Student: The target is an HPr family phosphocarrier protein from Lachnospiraceae, and the site is a patch of loops and neighbouring helix residues. The binder is an antibody Fv.

Target: MRKEVKVSLGCKSQIVQFINMNSKSSCEIDVQDGHSYIDGKSIVGLLSLNLFKPLDVTVIGDDKKITDLIDSYGSHQLLIG

Starting design: VH: QVQLQESGPGLVKPSETLSLTCTVSGFSADEHFLHWVRQAPGKGLEWLGVILGDLGTIYNTPFTSRLTISVDTSKNQFSLKLSSVTAADTAVYYCARGNENGMPHWGQGTLVTVSS VL: EIVLTQSPDFQSVTPKEKVTITCRASQSVNSYLHWYQQKPDQSPKLLIKHATTLVSGIPSRFSGSGSGTDFTLTINSLEAEDAATYYCQQIQSSDITFGQGTKLEIK

In silico complex, binder last:
């Protein structure tokens, strides 16, 4: 199962929260800025992307675990749309 | 209240290093994207680079060999150093805070003149 | 590098008239384009974010439109205080760039 969302990372604490939530999840998380594609659990990878625009995030895993992770993004004000 | 203020010498000799400091208040300097932008007299805006705390910097490509941006969290400041300056580096220098939603917070700007 | 070309460079305008300023990108910036106003001896002021979203506190006579490569800033009923230079800015690439500016003066 997979789901795609758009995420905004507008400050240092949001970047750290995003990585922390992703690292605690068993889901696979793929992040891209339209050209580059990185592992959403990698802080080094994330910092190589263009953070001045929304990022495309693909969450892959079990349906409940996908829903739980995306709900966490929403409660931390990371979701766009 | 979010505020930014540039400071530094207004006159720099050619070939020397231009050094500016931006003092910020109403937020922590290491928490937000902080930019330097300049404007030569009578010209448009030119983006120089950005820093996000200790996570990293991005420099506008023509400046990568001459430009250093750093943050001092203890003083709530971030700084610009531009080496090997020429008359072409004469400009008003602005510090600004902004992210994907644009740059809503700017300092008042400081004129730096490069002259013998 | 993404080049933003504004038109016109300069325009002399009459109060209460509608004014349009264009910004053309050398490649698609989607909607990742912002507009700024700069009055003489002042810092730039953010007017419009993401091509079309009016920033809180900006008068409703300002509006933005467009996506991709062609963008427009509109002032529907110009006021004397709107005399300024206007800049577009793209954030599609990490090498952030501004247009060259459009100066508006009051007749």
């Amino acid at each position: 199962m997979r789901k795609e969302v758009k995420v905004s990372l507008g400050c240092k604490s949001q970047i750290v929260q995003f990585i922390n939530m992703n690292s605690k999840s068993s889901c696979e998380i793929d992040v891209q800025d339209g050209h580059s594609y990185i592992d959403g659990k990698s802080i080094v990878g994330l910092l190589s992307l263009n953070l001045f625009k929304p990022l495309d995030v693909t969450v892959i895993g079990d349906d409940k675990k996908i829903t739980d992770l995306i709900d966490s993004y929403g409660s931390h004000q990371l979701l766009i749309g | 209240q979010v505020q930014l203020q540039e400071s530094g010498p207004g006159l720099v000799k050619p070939s020397e290093t231009l050094s500016l400091t931006c003092t910020v208040s109403g937020f922590s300097a290491d928490e937000h994207f902080l930019h330097w932008v300049r404007q030569a007299p009578g010209k448009g805006l030119e983006w120089l680079g950005v820093i996000l705390g200790d996570l990293g910097t991005i420099y506008n490509t023509p400046f990568t060999s001459r430009l250093t941006i750093s943050v001092d969290t203890s003083k709530n400041q971030f700084s610009l150093k531009l080496s090997s300056v020429t008359a072409a580096d004469t400009a008003v220098y602005y510090c600004a805070r902004g992210n994907e939603n644009g740059m809503p917070h700017w300092g008042q700007g400081t004129l730096v003149t490069v002259s013998s | 590098e993404i080049v933003l070309t504004q038109s016109p460079d300069f325009q002399s305008v009459t109060p209460k008239e509608k004014v349009t300023i264009t910004c053309r990108a050398s490649q698609s910036v989607n909607s990742y384009l912002h507009w700024y106003q700069q009055k003489p001896d002042q810092s730039p002021k953010l007017l419009i974010k993401h091509a079309t979203t009016l920033v809180s506190g900006i008068p409703s006579r300002f509006s933005g439109s467009g996506s991709g490569t062609d963008f427009t800033l509109t002032i529907n009923s110009l006021e004397a205080e709107d005399a300024a230079t206007y800049y577009c800015q793209q954030i599609q690439s990490s090498d952030i760039t501004f247009g060259q500016g459009t100066k508006l003066e009051i007749k």

How should I read the results?

Tutor: All structures and binding outcomes here are computed predictions, not measurements. Binder residues carry H: or L: for the heavy or light chain, each numbered sequentially; target residues have no prefix. Each design is built on and compared with the working design, the best so far.

Student: H:Glu31 lies against Cys11 and hydrogen-bonds to Lys12 and Ser13, while the L:Gln92 backbone bonds to Asn50. Would H:E31A/L:Q92L help or hurt the interaction?

Tutor: Hurt, badly, in the prediction. No reliable pose emerges. Alanine cannot make glutamate's side-chain hydrogen bonds, but either substitution could be responsible.

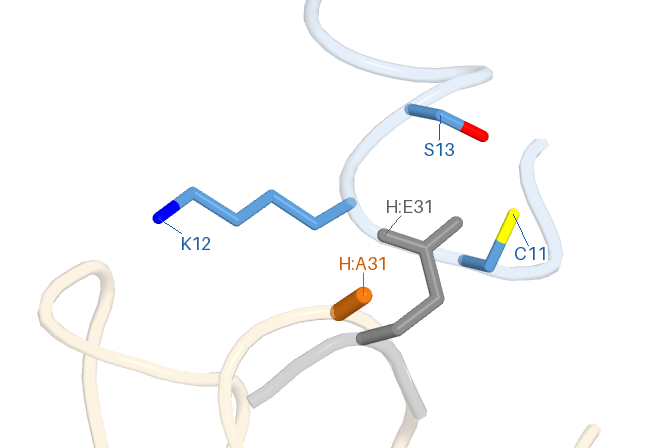
H:E31A beside Cys11, Lys12 and Ser13, with the old side chain gray, the new one orange and target residues blue. These views use one predicted model apiece and draw its polar contacts as dashes; the description keeps to bonds found in a majority of the models.

Student: L:Ile91 rests on Phe52, and its backbone bonds to Asn50. True or false: L:I91T changes binding very little.

Tutor: False; predicted binding improves greatly, and this becomes the working design. Threonine keeps both contacts and adds a hydrogen bond to the Phe52 backbone, while H:Glu100 gains contact with Lys53. A small hydroxyl-bearing side chain probably satisfies a backbone group that isoleucine cannot.

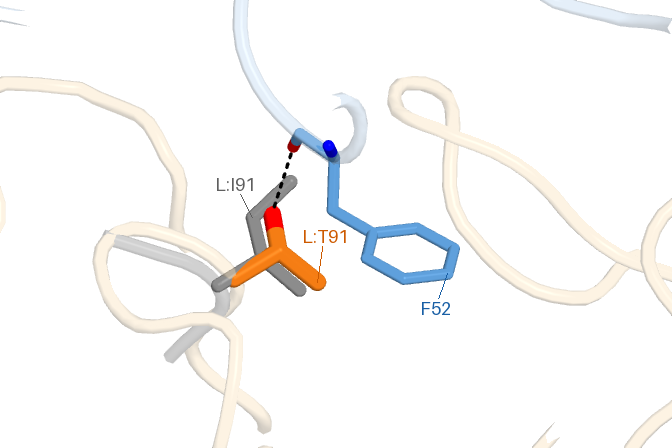
L:I91T beside Phe52.

Student: H:Leu52 leans on Lys12, and H:Glu31 engages Cys11 through Ser13. Could H:E31N/H:L52A cost the binder some grip?

Tutor: Yes, the modelled grip loosens sharply. Asparagine keeps the bonds to the target backbone but loses the packing and the other Ser13 bond, and alanine makes no lasting contact. Either loss could matter.

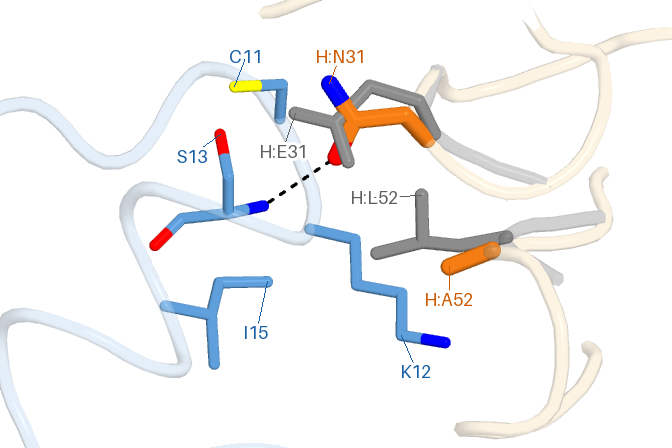
H:E31N/H:L52A with Cys11, Lys12, Ser13 and Ile15.

Student: L:Ser93 only grazes Asn50. Would L:S93G bind better or worse than the working design?

Tutor: Far worse, by prediction. Glycine still grazes Asn50, and H:Glu100 loses contact with Pro54. That hardly explains so large a drop; perhaps glycine makes the loop too flexible.

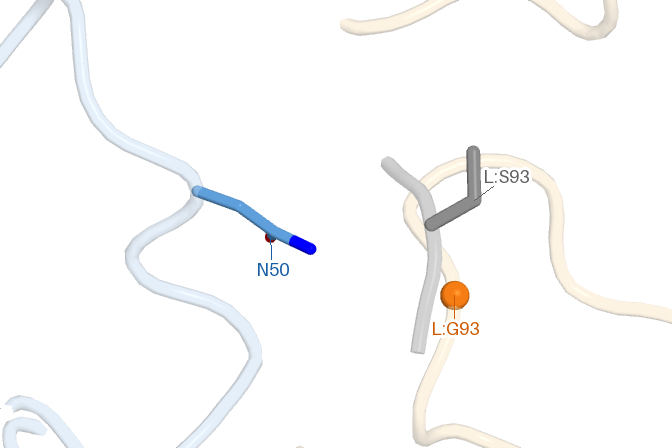
L:S93G beside Asn50.

Student: H:Leu52 touches Lys12, and L:Thr91 holds Asn50 and Phe52. Would H:L52I/L:T91R help or hurt?

Tutor: It hurts predicted binding. Arginine keeps threonine's contacts, but isoleucine leaves Lys12 and only brushes Ile15 and Leu51. H:Asp30 and H:Phe33 gain packing, while H:Glu100 loses Lys53 and Pro54. Either new shape may displace its neighbours.

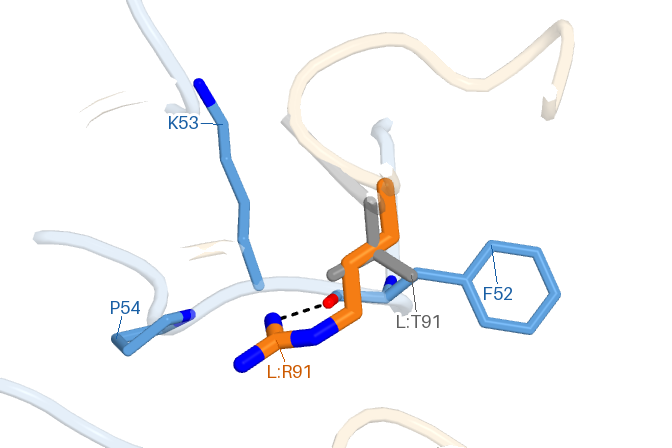
L:T91R with Phe52, Lys53 and Pro54.

Student: H:Asn99 touches Gly10 and bonds to its backbone, and H:Glu31 bonds to Lys12 and Ser13. True or false: H:E31D/H:N99D changes binding very little.

Tutor: True, as computed, so the working design stays. H:Asp31 keeps the hydrogen bonds, H:Asp99 touches Gly10 without bonding, and H:His32 gains contact with Cys11. A carboxylate of either length seems to suit Ser13, perhaps because backbone amides at a helix's start welcome negative charge.

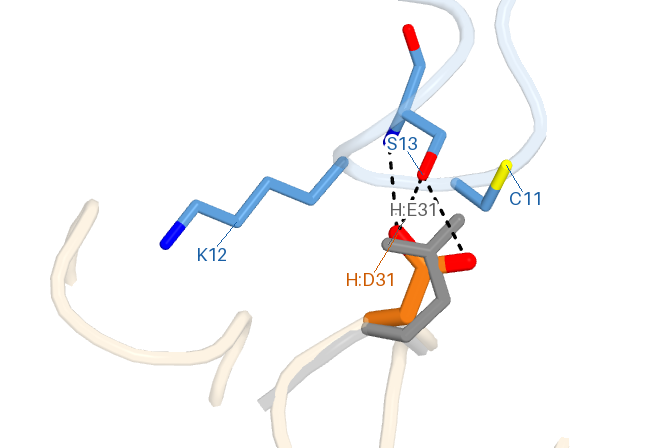
H:E31D with Cys11, Lys12 and Ser13.

Student: L:Thr52 has no lasting target contact, and L:Ile96 sits against Phe52. Could L:T52S/L:I96L loosen the grip?

Tutor: No, the predicted grip tightens, and both substitutions are carried forward. Serine stays out of contact, and leucine still meets Phe52. Leucine may fit the ring better, but the contacts don't explain the gain or separate the two changes.

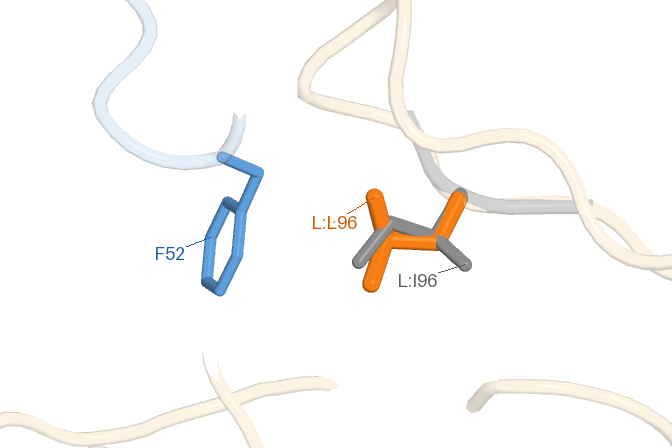
L:I96L beside Phe52.

Student: H:Val50 also touches Phe52, while H:Glu31 has its Ser13 bonds. Would H:E31I/H:V50L bind better or worse?

Tutor: Much worse, in the model. Isoleucine retains only the backbone bond to Lys12, and leucine still touches Phe52. Losing the Ser13 bonds is a likely cause, though the larger leucine could also crowd the ring.

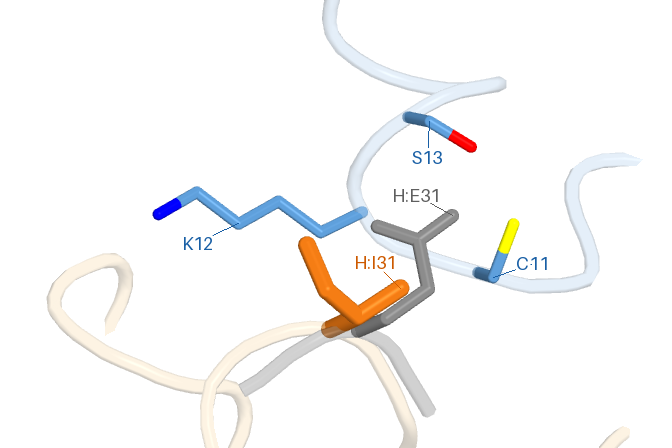
H:E31I with Cys11, Lys12 and Ser13.

Student: L:Gln92 now lies against Lys53 as well as bonding to Asn50, which L:Ser94 touches. Would L:Q92R/L:S94T help or hurt?

Tutor: It is predicted to hurt severely, with no dependable pose to inspect. Arginine beside Lys53 could bring charge repulsion, though threonine's part is unknown.

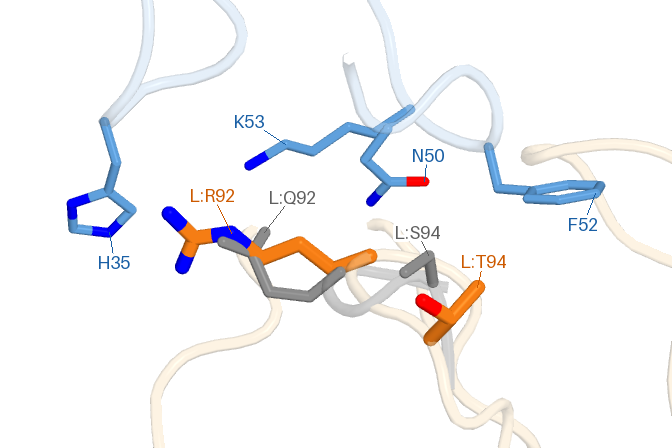
L:Q92R/L:S94T laid onto the earlier design's pose, with His35, Asn50, Phe52 and Lys53.

Student: L:Asn30 makes no regular contact, and L:Ser94 meets Asn50. True or false: L:N30S/L:S94K changes binding very little.

Tutor: True; predicted binding is about the same, and neither is kept. Serine remains out of contact. Lysine touches Leu49 and Asn50 and bonds to the Ser48 backbone, but the cost of ordering its long side chain may offset that.

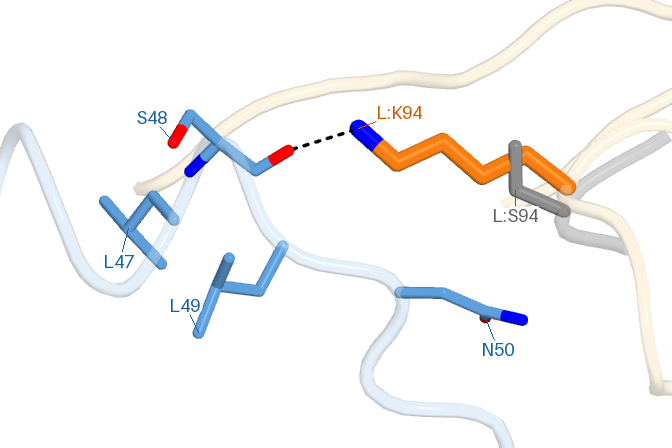
L:S94K with Leu47, Ser48, Leu49 and Asn50.

Student: H:His32 just brushes Gly10 and Cys11. Could H:H32Y cost some grip?

Tutor: No, the computed grip stays much as before, and the working design is unchanged. Tyrosine settles against Cys11, apparently too peripheral a contact to add much.

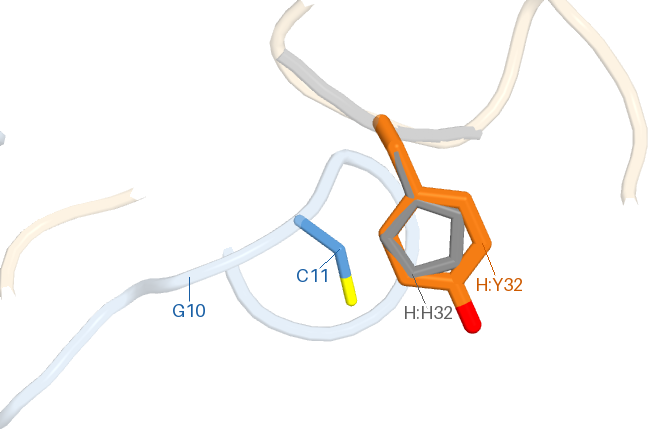
H:H32Y beside Gly10 and Cys11.

Student: H:Leu55 nestles against Lys12, Ile15 and Leu47. Would H:L55D bind better or worse?

Tutor: Far worse, the prediction says. Aspartate forms a salt bridge with Lys12 and still touches Leu47, but loses Ile15. Meanwhile H:Asp30 and H:Asp54 lose their bridges to Lys12, and H:Leu52 loses its packing there. A third acid probably competes for an already paired lysine while removing hydrophobic cover.

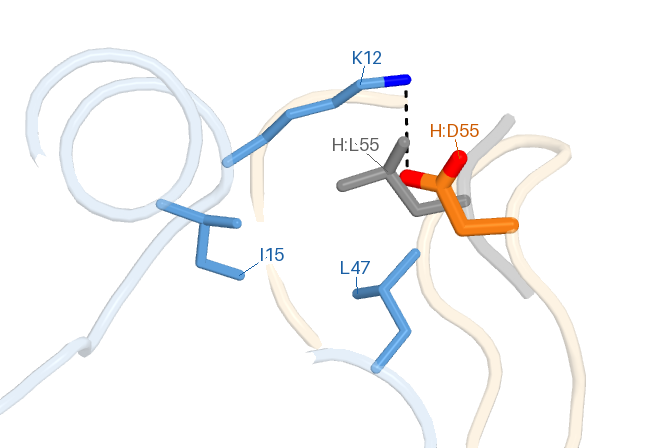
H:L55D with Lys12, Ile15 and Leu47.

Student: H:Phe33 spans Gly10, Leu51 and Phe52. Would H:F33V help or hurt?

Tutor: It hurts modelled binding greatly, and no trustworthy pose remains. Valine is probably too short to bridge the two target loops as the ring does.

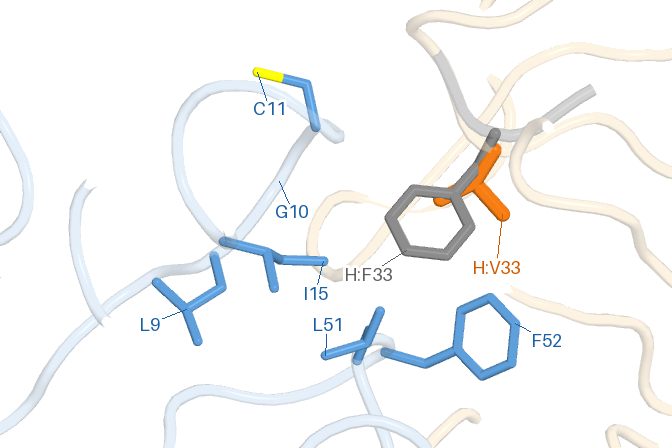
H:F33V with Leu9, Gly10, Cys11, Ile15, Leu51 and Phe52.

Student: L:Val29 has no persistent target contact, and L:Gln92 meets Asn50 and Lys53. True or false: L:V29I/L:Q92E changes binding very little.

Tutor: False; predicted binding improves, and both join the working design. Glutamate keeps those contacts and adds a salt bridge with Lys53 and a hydrogen bond to the target's His35. Charge pairing is the likely reason, although isoleucine, still out of contact, could help indirectly.

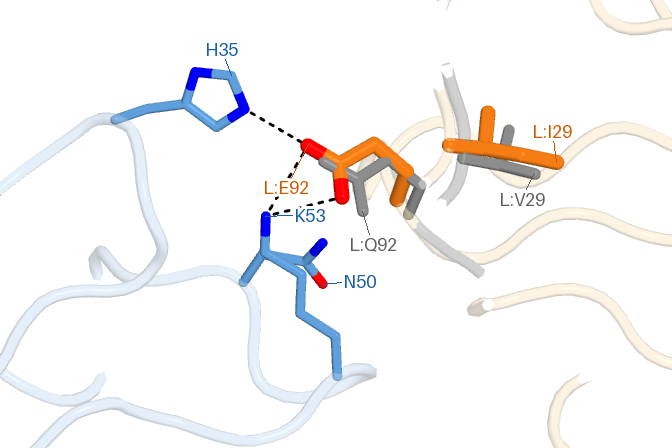
L:V29I/L:Q92E with His35, Asn50 and Lys53.

Student: H:Gly98 scarcely reaches Phe52. Could H:G98L cost some grip?

Tutor: Yes, the predicted grip loosens. Leucine does press against Phe52, and H:His32 gains Cys11, but H:Asn99 loses its Gly10 bond and H:Leu55 loses Ile15. The added bulk seems to shift the surrounding interface.

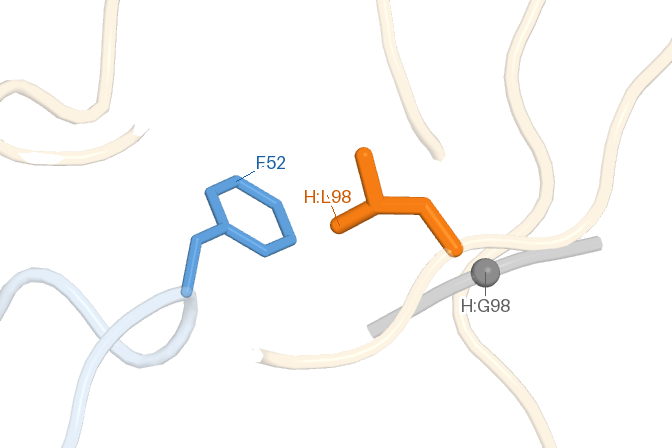
H:G98L beside Phe52.

Student: Which design comes out best overall?

Tutor: The one carrying L:V29I/L:T52S/L:I91T/L:Q92E/L:I96L. It is predicted to bind far better than the start, with a confidently modelled interface.

Its sequence: VH: QVQLQESGPGLVKPSETLSLTCTVSGFSADEHFLHWVRQAPGKGLEWLGVILGDLGTIYNTPFTSRLTISVDTSKNQFSLKLSSVTAADTAVYYCARGNENGMPHWGQGTLVTVSS VL: EIVLTQSPDFQSVTPKEKVTITCRASQSINSYLHWYQQKPDQSPKLLIKHASTLVSGIPSRFSGSGSGTDFTLTINSLEAEDAATYYCQQTESSDLTFGQGTKLEIK

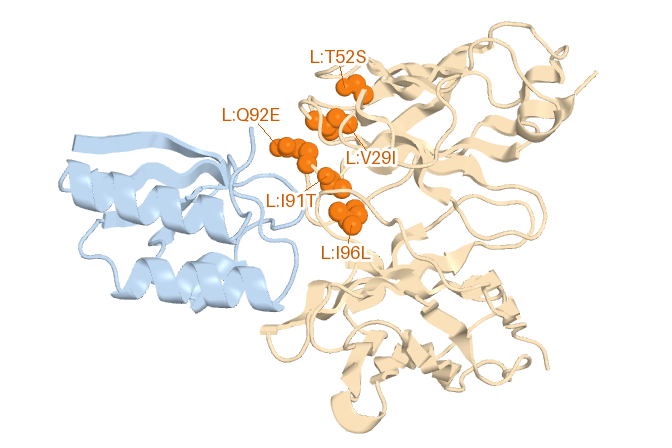
The whole final complex, target pale blue and binder pale orange, with side chains that differ from the start as orange spheres.

Student: So what does this target want from a binder?

Tutor: The predictions favor a snug enclosure for Phe52, with an aromatic ring at H:Phe33 alongside H:His35, H:Val50 and L:Leu96. Nearby they favor a small polar side chain, L:Thr91, for the Phe52 backbone, and an acid, L:Glu92, facing Lys53 and His35. Across the site, Ser13 appears to want glutamate or aspartate at H:31. Lys12 pairs with H:Asp30 and H:Asp54, with hydrophobic support from H:Leu52 and H:Leu55.

They disfavor shrinking H:Phe33, another acid at H:55, bulk at H:98 and glycine at L:93. On the less certain evidence of paired substitutions, they also disfavor removing the acid at H:31 or placing arginine at L:91 or L:92. Above all, they favor new contacts that leave the existing hydrogen bonds and salt bridges intact.